A binder at this site on a Shewanella DUF2441 domain-containing protein has a mixed chemical problem to solve. Aromatic and aliphatic side chains lie among charged and polar groups, so covering the greasy surface also means replacing the hydrogen bonds its neighbours make with water. All structures and binding changes here are computed predictions, not measurements.

The target is: MATYFTVDRSGTLLPESIINLRIDYSKIHIYAIENLITTEELINRTHQLYPDGLSNFGVQYLHEHNLIVKDTQTRQSLNFAPHIPVLEGIFEQVRLNEFPERPSRMQSMFGWCTKPDAVVFKEAHGNVHNIFEVHSGNAFIADQNLLYLGASIMGTYEFARKYWSGDRSNNYKPEAVIPLPSDIGVVVI

The starting nanobody is: EVQLVESGGGLVQPGGSLRLSCAASGFTFSNYEMSWVRQAPGKGLEWVSYIDREGSFTNYADSVKGRFTISRDNSKNTLYLQMNSLRAEDTASYYCAREDYSEGPSLVWGQGTLVTVSS

Here is the predicted structure of the unmutated complex.
């Protein structure tokens, strides 16, 4: 059992609670592709891939077209460029094929290994959000600087293999991949 | 600590050009992908352009493709946006943004620089 630190930028965490996988998508916004698949069929295929459910991160990356990030402080949203879903898709495929014992990012939350690192992140993102402890015994510590597109699909696969193997770049930036469900602790700032 | 300071905005006529600059400090600039984001008065944020760490891959919103060029000089910790063939709908505050994947997708951005395209 280890303690990690997460900056609650969405404002959704509750102290001393459990954050769970989501298994009911009827209350979330899902973009349907009308010419390819109905919303109901898309939801069913998602349940086939992830029968235990998804994290909020997983819902956003699997179902959002032009990913929308909503900031609870400003209430604004921003579409990311389509390269971000492609990166996550390649990384998940490499995990499924070569590192199936690693926790899926689609079923995880994320945290910092030290409180000072979380504080630096909080300060960079407006310095208004609470930092929570997150307790987990099965988190995977990965180098976030390996979350990167290569010059080609095979290059991206090599970044993914290094990431899932637990390798470190020269600019090591550890991030905990914390599979849900996990225990949310106290507010620490 | 992390600072992103945009400059180069101003008033320009339709069809004109501007070059925006963003000076970065407080972090290792070359380790981060960068974007430009804009906000028209009274509207939401719109992603404009993306550049990878080395500047080898770029991408653009459809509304600016062919007219805007993102670039970076890692030796100067500076991000650029060359804006050509400006239109009235390009009027916005333009923000330099560091992409951050920690705890999901997010941006760290500066205070912005205003571009007004008006005759």
């Amino acid at each position: 059992m280890a303690t990690y630190f997460t900056v609650d930028r969405s404002g959704t965490l509750l102290p001393e609670s459990i954050i769970n996988l989501r298994i009911d998508y009827s209350k979330i916004h899902i973009y349907a592709i009308e010419n390819l698949i109905t919303t109901e069929e898309l939801i069913n295929r998602t349940h086939q891939l992830y029968p235990d459910g998804l994290s909020n991160f997983g819902v956003q990356y699997l179902h959002e077209h032009n990913l929308i990030v909503k900031d609870t402080q400003t209430r604004q949203s921003l579409n990311f460029a389509p390269h971000i879903p492609v990166l996550e898709g390649i990384f998940e495929q490499v995990r499924l094929n070569e590192f199936p014992e690693r926790p899926s990012r689609m079923q995880s939350m994320f945290g910092w290994c030290t409180k000072p690192d979380a504080v630096v992140f909080k300060e960079a993102h407006g310095n208004v959000h609470n930092i929570f402890e997150v307790h987990s015994g099965n988190a995977f510590i990965a180098d976030q600087n390996l979350l990167y597109l290569g010059a080609s699909i095979m290059g991206t696969y090599e970044f993914a293999r290094k990431y899932w193997s637990g390798d470190r770049s020269n600019n090591y930036k550890p991030e905990a991949v914390i599979p849900l469900p996990s225990d949310i602790g106290v507010v620490v700032i | 600590e992390v600072q992103l300071v945009e400059s180069g905005g101003g008033l320009v006529q339709p069809g004109g050009s501007l070059r925006l600059s963003c000076a970065a400090s407080g972090f290792t600039f070359s380790n981060y992908e960068m974007s430009w984001v804009r906000q028209a008065p009274g509207k939401g944020l719109e992603w404009v352009s993306y550049i990878d760490r080395e500047g080898s891959f770029t991408n653009y919103a459809d509304s600016v493709k062919g007219r805007f060029t993102i670039s970076r000089d890692n030796s100067k910790n500076t991000l650029y946006l060359q804006m050509n063939s400006l239109r009235a709908e390009d009027t916005a505050s333009y923000y330099c943004a560091r992409e951050d994947y920690s705890e999901g997708p997010s941006l760290v951005w500066g205070q912005g620089t205003l571009v007004t395209v008006s005759s």

Numbering is sequential along each chain, not an antibody scheme. Every substitution is made in the binder, on the baseline, meaning the best design so far.

Trial 1 puts methionine in place of Pro105, a CDR3 residue resting against target Phe57, Tyr61, Leu67, Val69 and Phe80. In the prediction, this appears to improve binding greatly, and it becomes the baseline. Met105 touches target Leu67 and Ile84, and its backbone hydrogen-bonds to Arg9, which loses its bond to binder Ser106. Removing the proline ring may let the loop settle more comfortably.

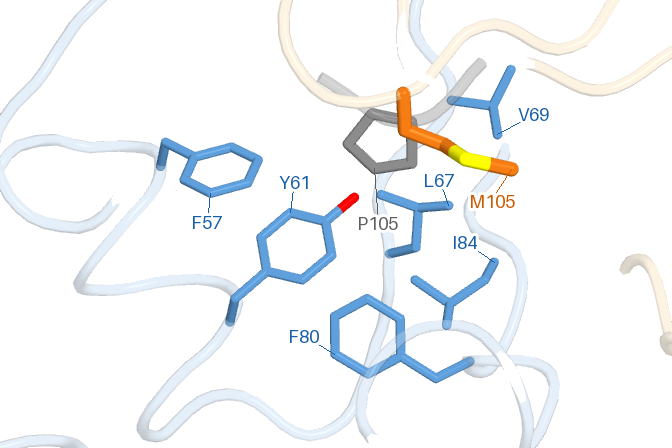
Methionine (new, orange) in place of Pro105 (old, gray), with target residues including Leu67 and Ile84 in blue. These views use one predicted model apiece and draw its polar contacts as dashes; the discussion ignores those that don't recur across predictions.

Trial 2 combines aspartate in place of Tyr50 and glutamate in place of Asp52, both in CDR2, with leucine in place of Tyr101 in CDR3. On the target, the first touches His83, the second Tyr148, and the third Leu87 and Leu147. Put simply, this binder is predicted to stick far less tightly. No reliable pose emerges. Losing two aromatic rings could be responsible, but the substitutions cannot be separated.

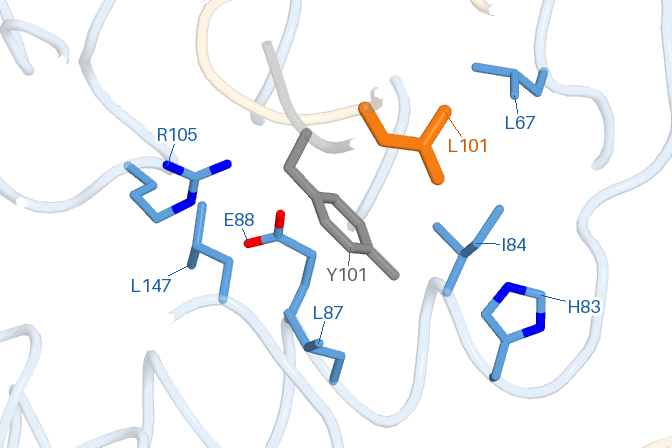
Leucine in place of Tyr101, overlaid on the baseline pose near target Leu87 and Leu147.

Trial 3 tries proline in place of Arg53 in CDR2. The arginine hydrogen-bonds to the backbone of target Asn145, lies against Tyr148, and bonds to that tyrosine through its own backbone. The computed binding call is a large loss. The binder's placement is uncertain, but proline plausibly lacks the reach and hydrogen-bond donors for this job.

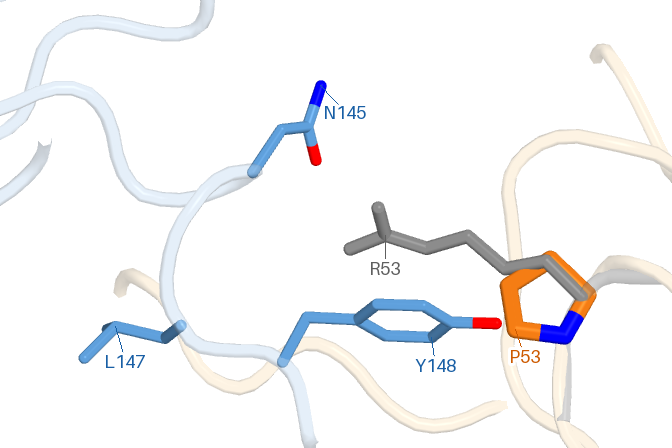
Proline in place of Arg53, overlaid near target Asn145 and Tyr148.

Trial 4 repeats proline in place of Arg53, adding glycine in place of Ser102 and proline in place of Met105. The CDR3 serine touches target Trp112 and Phe121 and bonds to Gln144 and Lys173, while the methionine covers Leu67 and Ile84. The set is expected to weaken binding severely. It yields no dependable complex, and since each proline is already unfavorable alone, glycine's effect stays unknown.

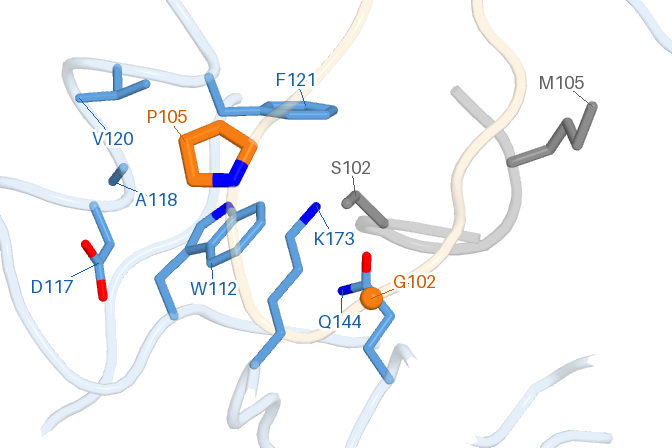
Glycine in place of Ser102 and proline in place of Met105, overlaid with target Trp112, Phe121 and Gln144.

Trial 5 puts isoleucine in place of Glu103. This CDR3 glutamate hydrogen-bonds to target Thr6, Trp112 and the Val7 backbone, while its own backbone engages Arg9 and Glu175. Isoleucine appears to impair modelled binding severely, leaving no trustworthy pose. A branched hydrocarbon probably strands the side chain's polar partners.

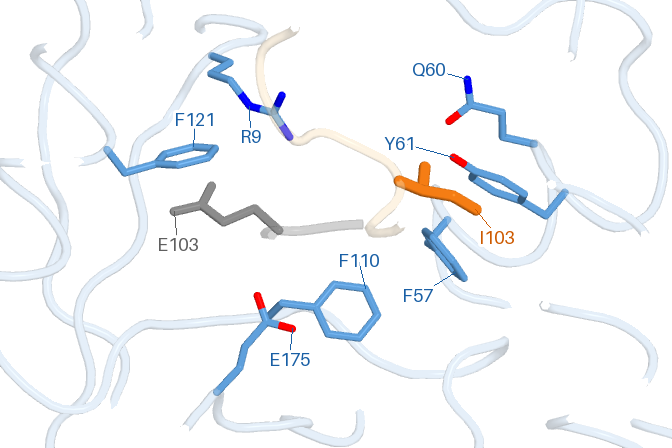
Isoleucine in place of Glu103, overlaid near target Arg9, Phe121 and Glu175.

Trial 6 tests leucine in place of Glu54, a CDR2 residue hydrogen-bonded to target Tyr148. In short, leucine is predicted to make the binder hold much less tightly. Its contacts cannot be assigned, though a likely cost is that its side chain cannot form this bond.

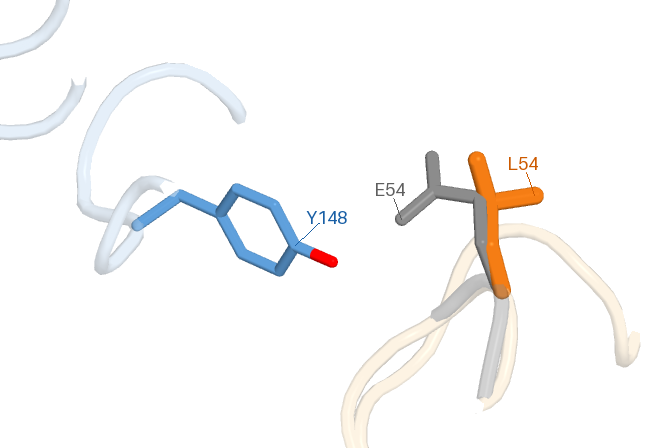
Leucine in place of Glu54, overlaid beside target Tyr148.

Trial 7 brings histidine in place of both Tyr50 and Tyr101, plus tyrosine in place of Ser106 in CDR3. The old tyrosines touch target His83, Leu87 and Leu147; the serine touches Phe121 and bonds to His125. The predicted binding call is a loss. His50 now bonds to target His83 and His101 to the Leu147 backbone, while Tyr106 leans on Arg9 and Val69. These gains may not repay the lost Leu87 contact, His125 bond and bond from binder Met105 to target Arg9.

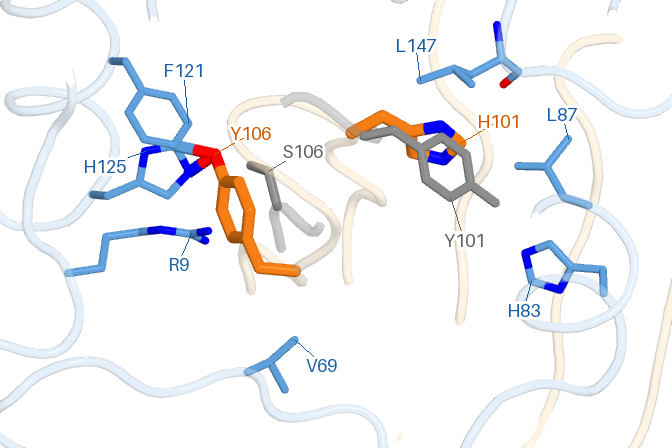
Histidine in place of Tyr101 and tyrosine in place of Ser106, with target Arg9, Val69, His125 and Leu147.

Trial 8 puts isoleucine in place of Met105, which contacts target Leu67, Ile84 and Arg9. This is expected to weaken binding. Isoleucine keeps both hydrophobic partners, but its backbone bonds to target Tyr61 instead of Arg9, and binder Ser102 loses its bond to target Lys173. Branching next to the backbone may shift the loop.

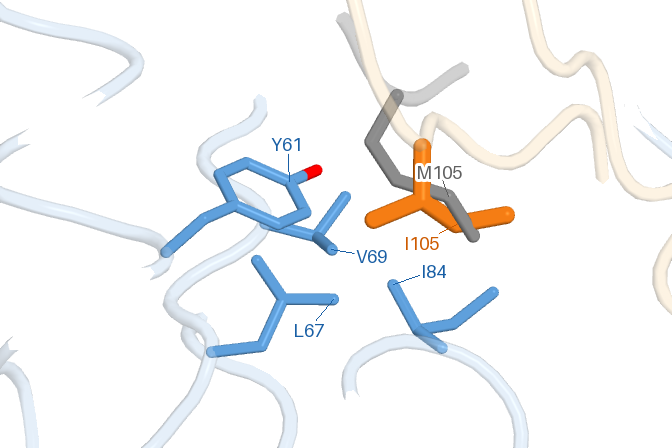
Isoleucine in place of Met105, with target Tyr61, Leu67 and Ile84.

Trial 9 tries serine in place of Arg53, the partner of target Asn145 and Tyr148. Serine appears to impair predicted binding greatly, and no convincing pose results. Although polar, it is probably too short to span those residues.

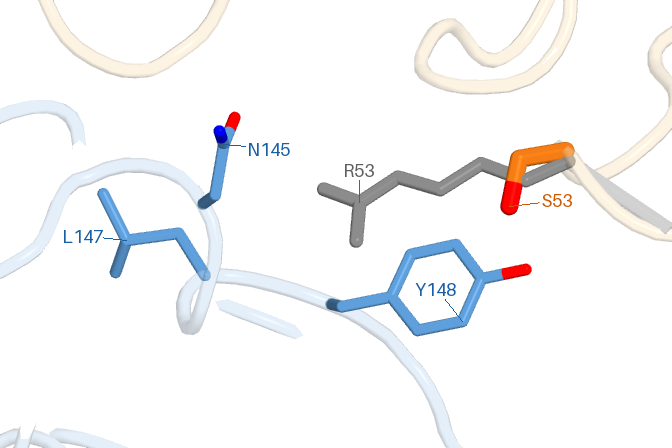
Serine in place of Arg53, overlaid near target Asn145 and Tyr148.

Trial 10 combines histidine in place of Asn31 in CDR1, asparagine in place of Asp52, and glutamine in place of Glu103. The originals respectively bond to target Asn171, touch Tyr148, and bond to Thr6, Val7 and Trp112. Put simply, the trio makes the modelled binder stick more tightly, and all three enter the baseline. His31 adds packing against target Asn171, Asn52 keeps its contact, and Gln103 preserves glutamate's hydrogen bonds, so that network seems not to need a charge. Amides may be cheaper to bury than carboxylates, but no single substitution can take the credit.

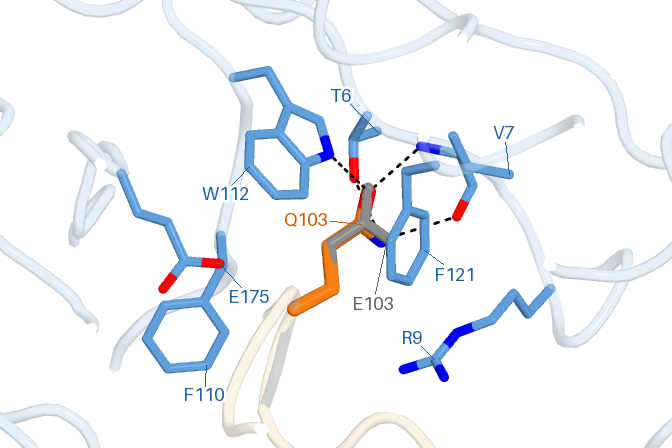
Glutamine in place of Glu103, with target Thr6, Val7 and Trp112.

Trial 11 puts leucine in place of Ser106, which touches target Phe121 and bonds to His125. The computed call is a large loss of binding. Leucine contacts target Arg9, Phe121 and His125 but gives up serine's hydrogen bond. Despite new bonds from binder Asp100 and Tyr101, the position seems to need something small and polar.

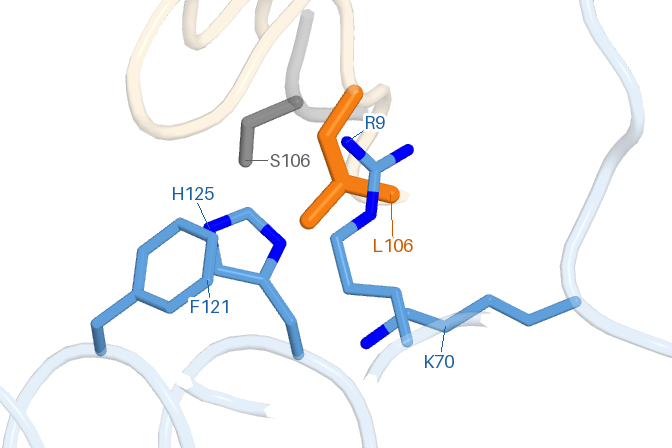
Leucine in place of Ser106, with target Arg9, Phe121 and His125.

Trial 12 introduces aspartate in place of Asn52, beside target Tyr148, along with tyrosine in place of Asp100 and leucine in place of Gly104 in CDR3. Asp100 forms a salt bridge with target Lys173, and the glycine only grazes Phe57, Tyr61, Glu88, Arg105 and Phe110. The combination is expected to weaken binding greatly. With no credible pose, a broken salt bridge and crowding at position 104 are only guesses.

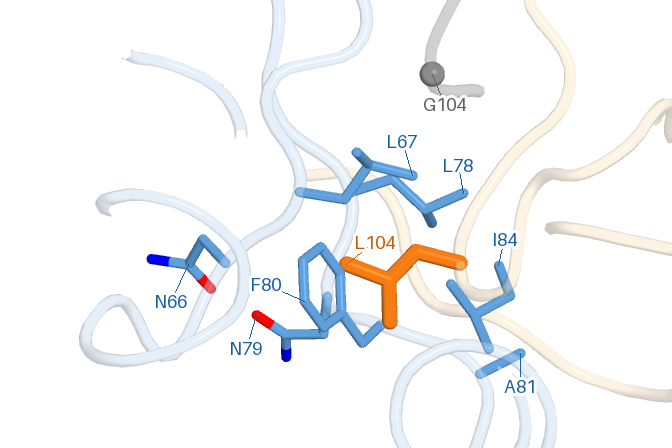
Leucine in place of Gly104, overlaid near target Leu67, Phe80 and Ile84.

Trial 13 tests phenylalanine in place of Arg53, which still engages target Asn145 and Tyr148. This appears to impair computed binding severely, leaving the complex unresolved. A ring could stack on tyrosine but cannot donate a hydrogen bond, suggesting that bulk alone is insufficient.

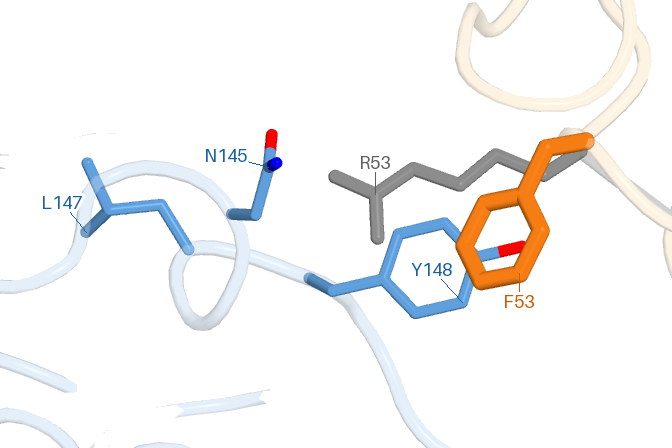
Phenylalanine in place of Arg53, overlaid near target Asn145 and Tyr148.

Trial 14 uses glutamine in place of His31, serine in place of Arg53, and threonine in place of Ser102. On the target, the histidine meets Asn171, the arginine Asn145 and Tyr148, and the old serine Trp112, Phe121 and Lys173. Simply put, the binder is predicted to stick far more loosely. It cannot be placed reliably. Serine at 53 could explain that alone, so little is learned about the others.

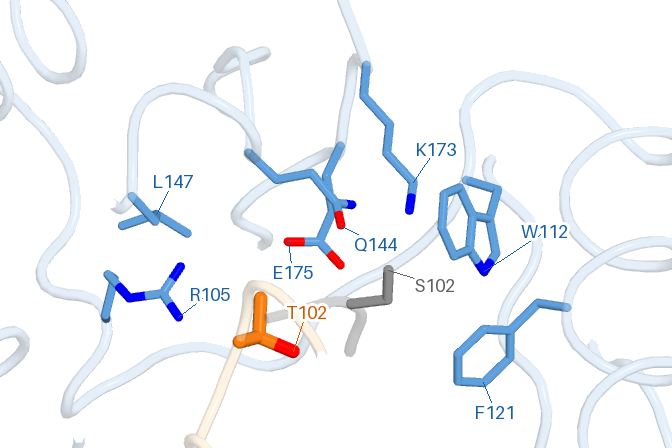
Threonine in place of Ser102, overlaid near target Trp112, Phe121 and Lys173.

Trial 15 joins arginine in place of His31, tryptophan in place of Glu33, and lysine in place of Gly104. The two CDR1 residues contact target Asn171 and Tyr148 respectively, while the glycine brushes a patch including Arg105. The predicted call is a large loss. No clear pose survives; added bulk or positive charge might be responsible.

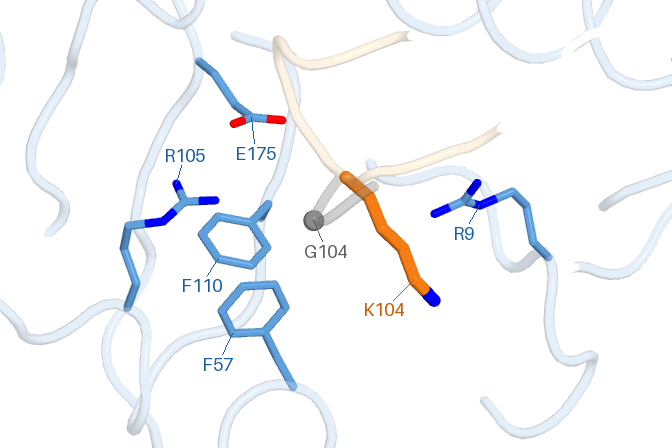
Lysine in place of Gly104, overlaid near target Arg9, Phe57 and Arg105.

Trial 16 puts phenylalanine in place of Met105, which lies against target Leu67 and Ile84 and bonds through its backbone to Arg9. This is expected to improve binding, and it joins the baseline. The contacts are unchanged and do not explain the gain, though a rigid ring may fill the hydrophobic space better.

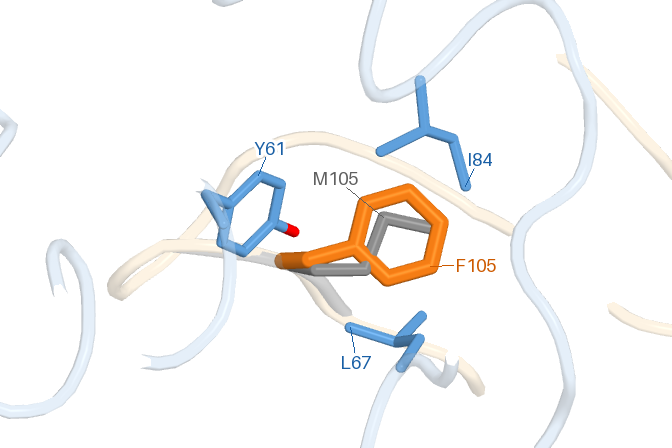
Phenylalanine in place of Met105, with target Tyr61, Leu67 and Ile84.

Trial 17 tries arginine in place of Asp100, the salt-bridge partner of target Lys173. It appears to impair predicted binding greatly, with no dependable pose. Reversing the charge probably turns attraction into repulsion.

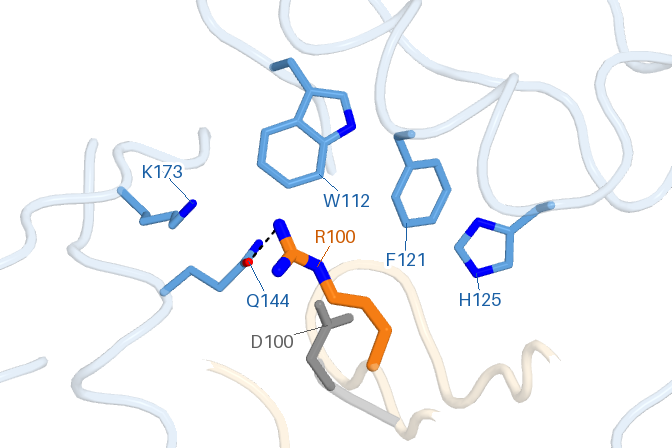
Arginine in place of Asp100, overlaid near target His125 and Lys173.

The best design comes from trial 16. It carries His31, Asn52, Gln103 and Phe105, has a confidently modelled interface, and is predicted to bind far better than the start.

Its sequence is: EVQLVESGGGLVQPGGSLRLSCAASGFTFSHYEMSWVRQAPGKGLEWVSYINREGSFTNYADSVKGRFTISRDNSKNTLYLQMNSLRAEDTASYYCAREDYSQGFSLVWGQGTLVTVSS

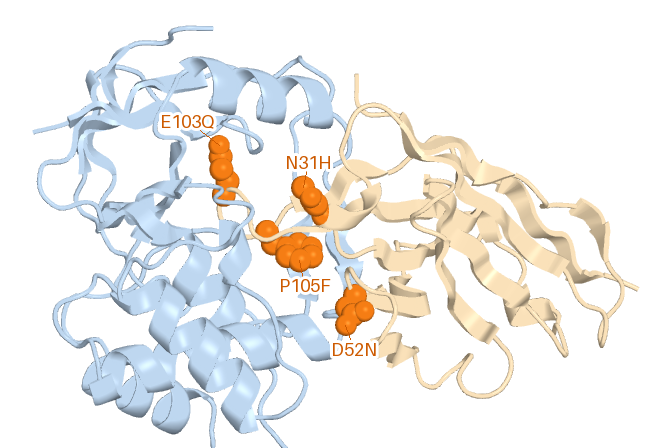
The final complex, with the target pale blue, the binder pale orange, and side chains differing from the start as orange spheres.

The predictions favor an interface centred on CDR3. Position 105 does best with a large hydrophobic side chain against target Leu67 and Ile84, with phenylalanine ahead of methionine, and both ahead of isoleucine or proline. Position 103 suits glutamine or glutamate, which can bond to target Thr6, Val7 and Trp112. Aspartate at 100 complements target Lys173, and a small serine at 106 suits His125. Binder Tyr101, Ser102 and Gly104 are sensible to keep, although they change only in combinations.

In CDR2, the predictions favor Arg53 and Glu54 around target Asn145 and Tyr148. The untested framework residues Val37, Leu45 and Trp47 cover target Leu78. The moves to avoid are replacing binder Arg53, putting positive charge at 100, and trading the hydrogen-bonding side chains at 54, 103 or 106 for hydrocarbons.